# Designing a minibinder for a DM13 domain protein

Our target is a DM13 domain-containing protein from Flavobacteriaceae, and our binder is a helical miniprotein of 66 residues. All the structures and binding effects we discuss are computed predictions, not measurements.

Target sequence: MKNALKFIVILTTVLFVGCSSDDSTTENDDAVFNSLQANPAPEPRNCESTSPLVGQSSELRFSAIYGISGTVTIVSDCEIEISDFFYNGQGPNISVYAGIDGDFEGGVNMSEPIQGRVFQGETLNLFLPEGASFNDFNSISIWCFEFDVDFSSAFFE

Starting binder: NFFEEAKAYKIALMDEMLKKIDKDDPRYQKILRLKAYFEEQFKKNPSEESIILLIDFVSEAIKKLA

In silico complex, binder last:
């Protein structure tokens, strides 16, 4: 009852119609819309190295707005390394995506959401989801999956 | 000021899009969220550089939703 009263002051009239609809978070305004959407990272796994892309590196297009830079290397048929990764944490619902010829709307997620975290030269090791391969995928994006906006991308041939 | 006018123009553009789109269209809720995001970020980003960059982001997102 007492806990319900505190809650009631803010959400009660709707009887929690999606009372947890605002499960987020009021901490960071950039995170207000981000925490509403789950985007789980694929499990780490070991893959073959049959793709001709394995061993190639490509630079993420510099983004002044988001402070994005880094080097993407194809490590295996399912793994990338992003080295010297910079990102200022801005933007709603940001993850690392793989695409085919820059089509990230049809692409696949490789990471947990990263918005709200500041990266200052870290190394990330990320995996394609089960069944996906760099025999098919050839593009990497720092991707806004809420509004389908490419923050930065790297291409492999 | 120029940035307040640019903000008002983008908001008006999104409001016109909402009038044309069926409320059941998946884009309807995305436009509402983009508008709310823009208003909140514009208020919190005092530097001119940050506001310019925010307007560029919103402009690109609007193109995707059109």
């Amino acid at each position: 009852m007492k806990n319900a009263l505190k809650f009631i002051v803010i959400l009660t009239t709707v009887l929690f119609v999606g009372c947890s609809s605002d499960d987020s978070t009021t901490e960071n305004d950039d995170a207000v819309f981000n925490s509403l959407q789950a985007n789980p990272a694929p499990e780490p796994r070991n893959c073959e190295s049959t793709s001709p892309l394995v061993g190639q590196s490509s630079e993420l297009r510099f983004s002044a707005i988001y402070g994005i830079s880094g080097t993407v290397t194809i490590v295996s048929d399912c793994e990338i390394e992003i080295s010297d990764f910079f990102y200022n944490g801005q933007g709603p619902n940001i993850s690392v995506y793989a695409g085919i010829d820059g089509d990230f709307e049809g692409g696949v997620n490789m990471s947990e959401p990263i918005q709200g975290r500041v990266f200052q030269g870290e190394t990330l090791n990320l995996f394609l989801p089960e069944g996906a391969s760099f025999n098919d995928f050839n593009s990497i994006s720092i991707w806004c999956f809420e509004f389908d906006v490419d923050f930065s991308s790297a291409f492999f041939e | 000021n120029f940035f307040e006018e640019a903000k008002a123009y983008k908001i008006a553009l999104m409001d016109e899009m909402l009038k044309k789109i069926d409320k059941d269209d998946p884009r309807y809720q995305k436009i509402l969220r983009l508008k709310a995001y823009f208003e909140e970020q514009f208020k919190k980003n005092p530097s001119e550089e940050s506001i310019i960059l925010l307007i560029d982001f919103v402009s690109e997102a609007i193109k995707k939703l059109a």

The binder meets the target with its second and third helices. From helix 2, K30 forms a hydrogen bond to the backbone of target E146 and a salt bridge with target D148. Binder R33 pairs with that same E146 and joins binder L34 against target F147, while binder Y37 rests on target P92.

From helix 3, L53 lies against target I65, and F57 sits among target P92, F147, V149 and F151. Binder E60 leans on target V149, and binder K64 lies along target D148 and forms a salt bridge with target E105.

Each trial mutates the best design so far, the current lead, and is compared with it.

## 1. K30P and L34A

Do K30P and L34A, both in helix 2, leave predicted binding better or worse? Far worse, and the model cannot place this variant reliably.

Proline has no charge to offer target D148, cannot replace the lysine's hydrogen bond to the E146 backbone, and tends to disrupt helices. Alanine has much less surface than leucine for covering target F147. Either mutation could be responsible, and we keep neither.

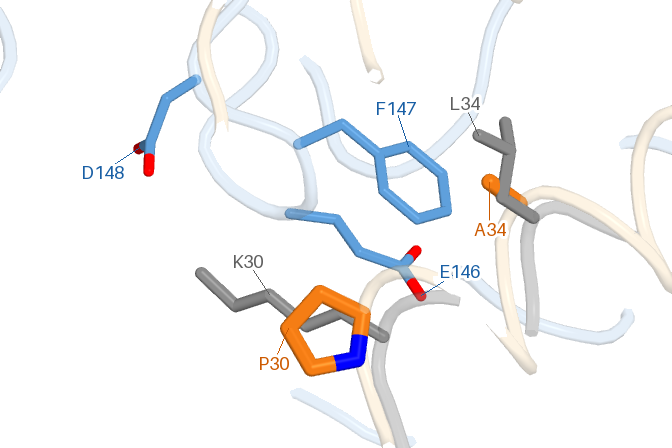
K30P and L34A are overlaid on the earlier pose by target E146, F147 and D148, with old side chains gray, new ones orange and target residues blue. The close-ups each come from a single predicted structure, whose polar contacts are dashed; the text goes by what most predictions agree on, which may be fewer bonds.

## 2. F57W

Could F57W, in helix 3, boost the computed affinity? No, it likely reduces it.

Tryptophan still meets target P92, F147 and F151 and now reaches Y66, but it loses V149 and the binder shifts. The larger ring probably fits this hydrophobic patch less neatly, so phenylalanine stays.

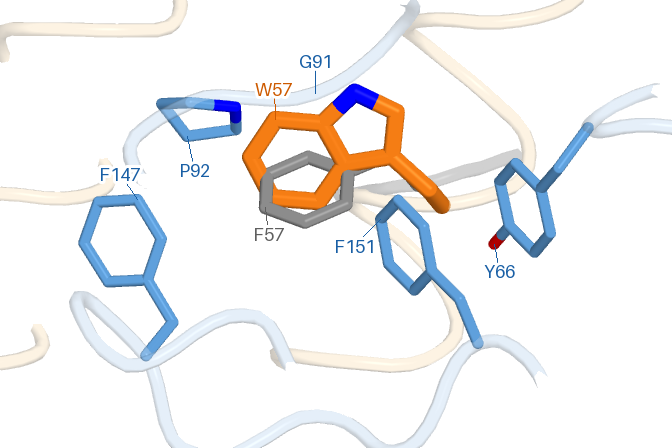
F57W is shown with target Y66, G91, P92, F147 and F151.

## 3. L53T

Can you tell whether L53T, earlier in helix 3, damages the modelled interface? It does not: predicted binding improves, and this becomes the current lead.

Threonine touches target I65, as leucine did. The binder shifts, giving up the salt bridge from its K30 to target D148 and the contact between its R33 and target F147. These changes do not explain the gain, though a shorter side chain, branched near the backbone, may let the helix settle more comfortably.

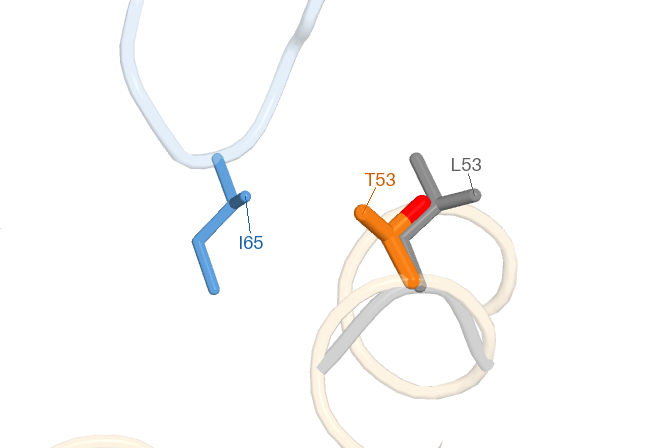
L53T is shown beside target I65.

## 4. K30I and L34V

Is the binder expected to hold better or worse with K30I and L34V in helix 2? Far worse, with no dependable binding arrangement.

Isoleucine's side chain cannot make the lysine's hydrogen bond to the backbone of target E146, and valine has less reach than leucine toward target F147. Both new residues also favor helices less. We cannot divide the blame, and both are dropped.

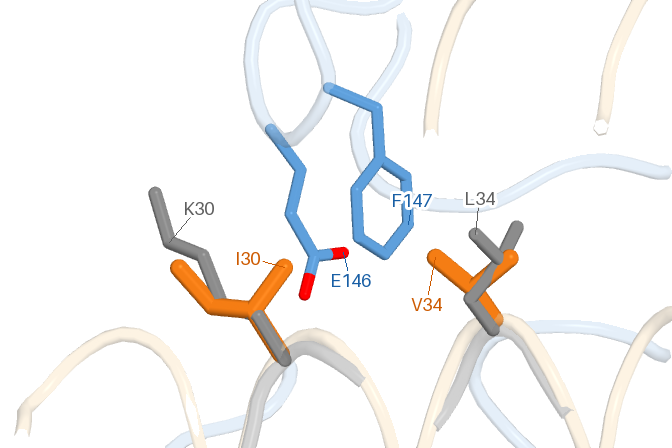
K30I and L34V are overlaid on the earlier pose near target E146 and F147.

## 5. K43R

Might K43R, late in helix 2, strengthen predicted binding? No, it likely stays about level.

Neither lysine nor arginine makes a lasting contact with the target here. Although the pose moves, exchanging one positive side chain for another seems to matter little, and the current lead stands.

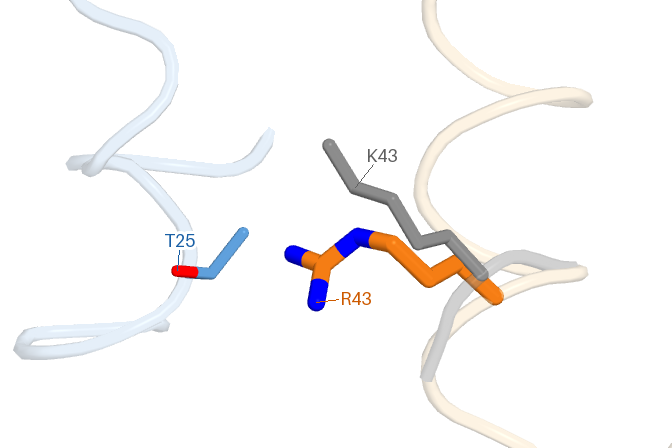
K43R is shown with target T25.

## 6. F57K

Would F57K, in helix 3, harm the computed interface? Yes, binding likely suffers greatly, and no trustworthy pose emerges.

In the current lead, this phenylalanine nestles among target P92, C144, F147, V149 and F151. Lysine removes the ring and brings a charge to a nonpolar patch, where shedding its water would be costly. This single mutation points to F57 as an anchor, and we retain it.

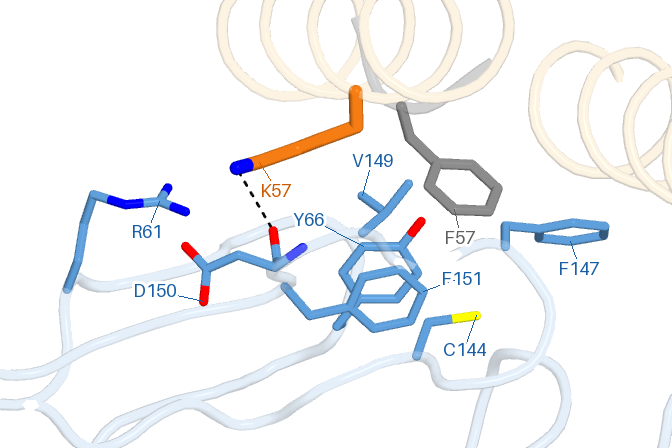
F57K is shown with target Y66, C144, F147, V149 and F151.

## 7. L34M and L54M

Which way does predicted binding move with L34M in helix 2 and L54M in helix 3? Sharply down, and the binder's position becomes uncertain.

Binder L34 lies against target F147, whereas binder L54 has no regular contact with the target. Methionine is hydrophobic too, but its flexible, unbranched chain may cover F147 less well or alter how the binder's helices fit together. The two effects cannot be separated, and both leucines stay.

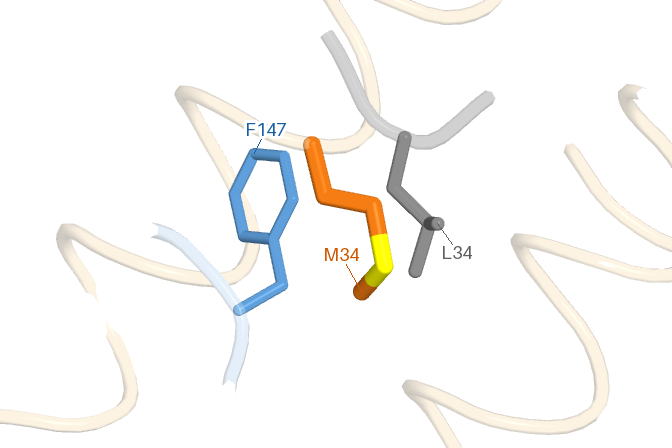
L34M is shown next to target F147.

## 8. E60H

Could E60H, in helix 3, raise the expected affinity? No, it likely lowers it, so glutamate stays.

Histidine rests against target V149 just as glutamate did, and in the shifted pose binder K30 even regains its salt bridge with target D148. The contacts leave the decline unexplained, but notice that an extra salt bridge does not guarantee a better design.

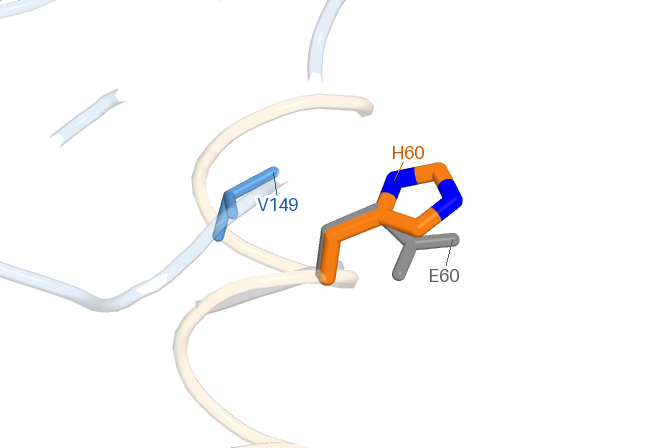
E60H is shown beside target V149.

## 9. A36N

Does A36N, in helix 2, hurt the modelled binding? Yes, it likely suffers, and we keep alanine.

Neither residue touches the target consistently, so no direct contact accounts for the loss or the shift in pose. Asparagine favors helices much less than alanine does, and it may unsettle the stretch carrying binder R33, L34 and Y37.

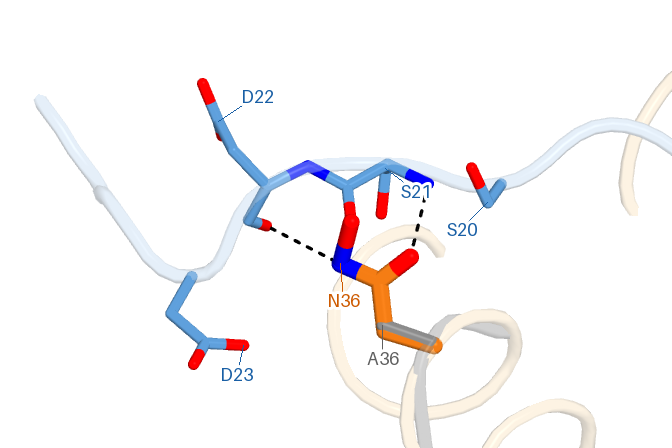
A36N is shown with target S20, S21, D22 and D23.

## 10. N45K and T53I

Do N45K, in a binder loop, and T53I, in helix 3, make predicted binding better or worse? Neither; it looks about equal, and the current lead stands.

Position 45 has no stable contact before or after. Isoleucine at 53 keeps target I65 and adds Y66 and Q90. As the binder moves, its K30 again pairs with target D148 and its R33 returns to target F147.

The added contacts bring no net gain. Isoleucine branches near the backbone like threonine, which may be why it seems tolerated, although N45K could mask its effect.

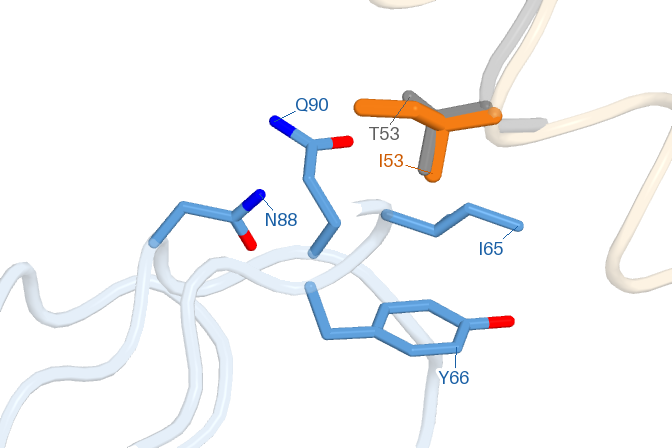
T53I is shown with target I65, Y66, N88 and Q90.

## 11. D24G and S50E

Might D24G, in a binder loop, and S50E, in helix 3, boost the computed affinity? Yes, they likely do, and the pair enters the current lead.

Position 24 makes no sustained contact as either aspartate or glycine. At 50, serine had none either, but the longer glutamate just grazes target Q90 in a shifted pose. Glutamate suits a polar neighbor and the start of a helix, while glycine may relax the loop. Neither is tested alone, so the credit belongs to the pair.

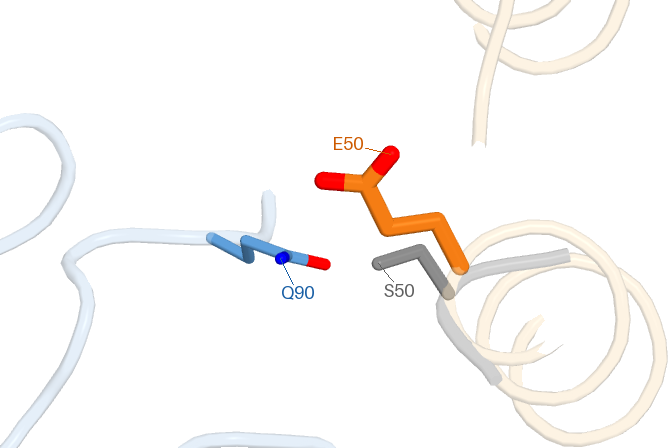
S50E is shown beside target Q90.

## 12. L65A

Can you say whether L65A, at the end of helix 3, damages the modelled interface? Yes, binding likely suffers, and leucine stays.

The leucine only brushes target F147, and alanine loses that touch. The binder then shifts: its A61 leaves F147 as its Y37 arrives there, and its K30 trades the hydrogen bond to the target E146 backbone for a salt bridge with D148. Even a marginal contact may help hold its neighbors in place.

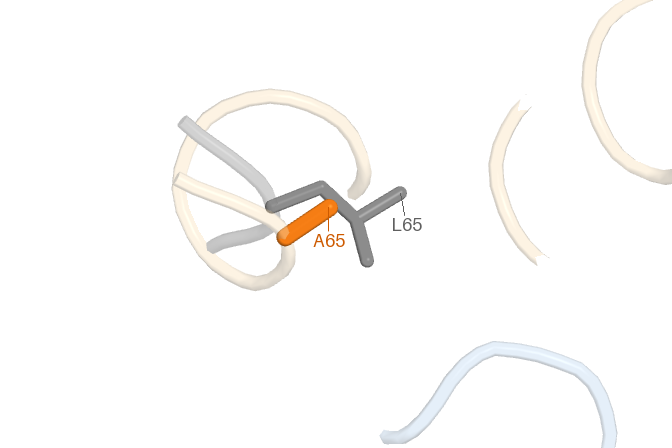
L65A is shown, with no target residue close enough to be drawn.

## 13. T53I and E60H

Is predicted binding better or worse with T53I and E60H together in helix 3? Worse, so neither is carried forward.

In the current lead, binder T53 already meets target I65 and Y66, and isoleucine meets the same residues. Histidine at 60 loses the glutamate's contact with target V149 as the pose shifts. E60H is the likelier cause, since it was unfavorable alone in trial 8, but this trial cannot clear T53I.

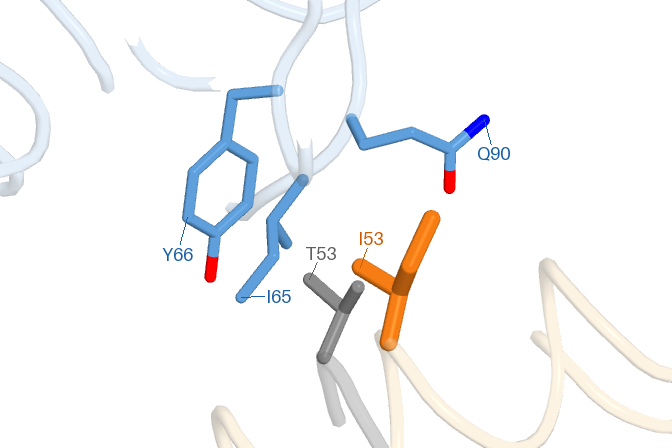
T53I is shown with target I65, Y66 and Q90.

## 14. F57E and E60Q

Could F57E and E60Q, a turn apart in helix 3, increase the expected affinity? No, it likely falls steeply, and the model finds no convincing placement.

Glutamate at 57 replaces the ring that met target P92, C144, F147, V149 and F151 with a negative charge. Glutamine at 60 is a milder change, preserving the length of the side chain that lay against V149. The result with F57K makes us suspect position 57, though the pair does not isolate it. Both are discarded.

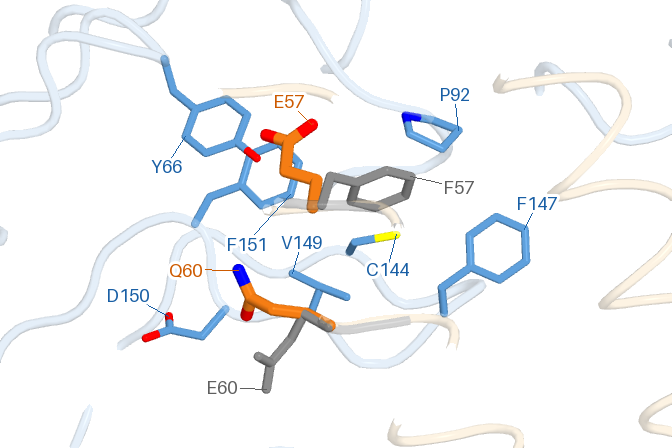
F57E and E60Q are overlaid on the earlier pose near target P92, C144, F147, V149 and F151.

## 15. L34G

Would L34G, in helix 2, impair the computed interface? Yes, binding likely suffers severely, and the pose can no longer be trusted.

Glycine removes the whole side chain that lay against target F147 and also tends to loosen a helix. Here position 34 changes alone, which shows that altering it can be enough for a large predicted loss. That fits trials 1, 4 and 7 without proving their cause. Leucine stays.

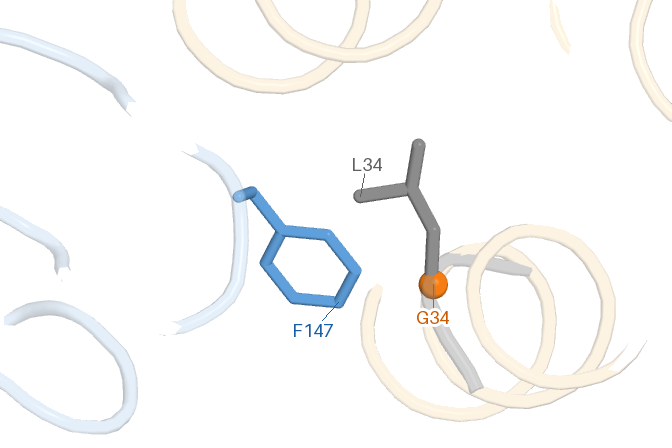
L34G is overlaid on the earlier pose next to target F147.

## 16. R33N

Does R33N, in helix 2, leave the predicted grip better or worse? Worse, and arginine is retained.

Arginine forms a salt bridge with target E146. The short, neutral asparagine makes only glancing contacts with target A31, V32, E146 and F147. Binder K30 recovers its salt bridge with target D148 in the shifted pose, but that apparently cannot replace a long, positive side chain facing E146.

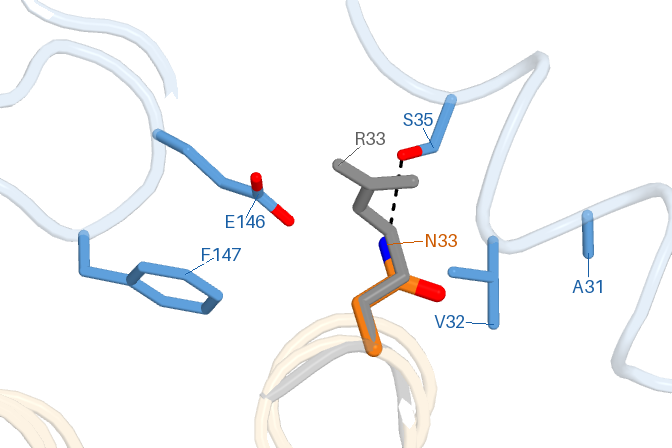
R33N is shown with target A31, V32, E146 and F147.

## 17. D56V

Could D56V, in helix 3, boost the modelled affinity? Yes, it likely does so by a wide margin, and this becomes the current lead.

Aspartate only skims target I65, whereas valine sits properly against it. The binder shifts, and its F57 gains contact with target Y66. Replacing a charge beside a nonpolar side chain with a hydrophobic group probably lets this part of the interface close more snugly.

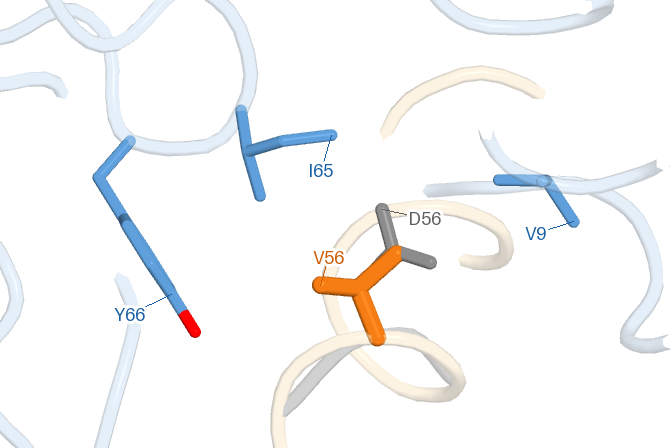
D56V is shown with target V9, I65 and Y66.

## What the target wants

The best design carries D24G, S50E, L53T and D56V. It is predicted to bind far better than the starting design, and its interface is modelled with confidence.

Final binder: NFFEEAKAYKIALMDEMLKKIDKGDPRYQKILRLKAYFEEQFKKNPSEEEIITLIVFVSEAIKKLA

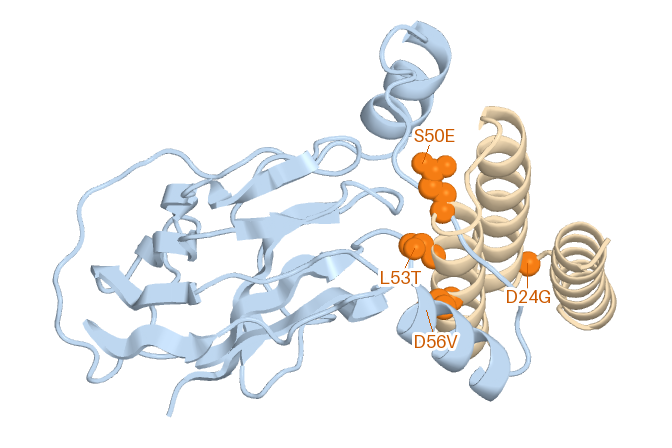
The final complex shows the target in pale blue and the binder in pale orange, with side chains that differ from the start as orange spheres.

The predictions favor a hydrophobic center. Binder F57 fits among target Y66, P92, C144, F147, V149 and F151, and does better than a larger ring or a charge. Target F147 appears to want leucine at binder position 34, with support from binder A61 and L65.

Beside target I65, they favor valine over aspartate at binder position 56 and threonine over leucine at 53. In the final model, that threonine hydrogen-bonds to the I65 backbone and touches target Y66 and Q90. Binder E50 also meets Q90, though its benefit is seen only together with D24G.

Around this center, the models favor long, charged side chains. Binder R33 pairs with target E146, and binder E60 lies against target V149 and hydrogen-bonds to Y66. Binder K30 and K64 pair with target D148 and E105 respectively, but neither is tested alone. Also untested are binder Y37, against target F33, G91 and P92, and binder E40, which sits near the like charge of target D29.

The predictions argue against replacing binder L34 or F57, trimming L65, and putting histidine at 60 or asparagine at 33 or 36. They reward a good fit around target I65 and F147 more consistently than they reward extra contacts.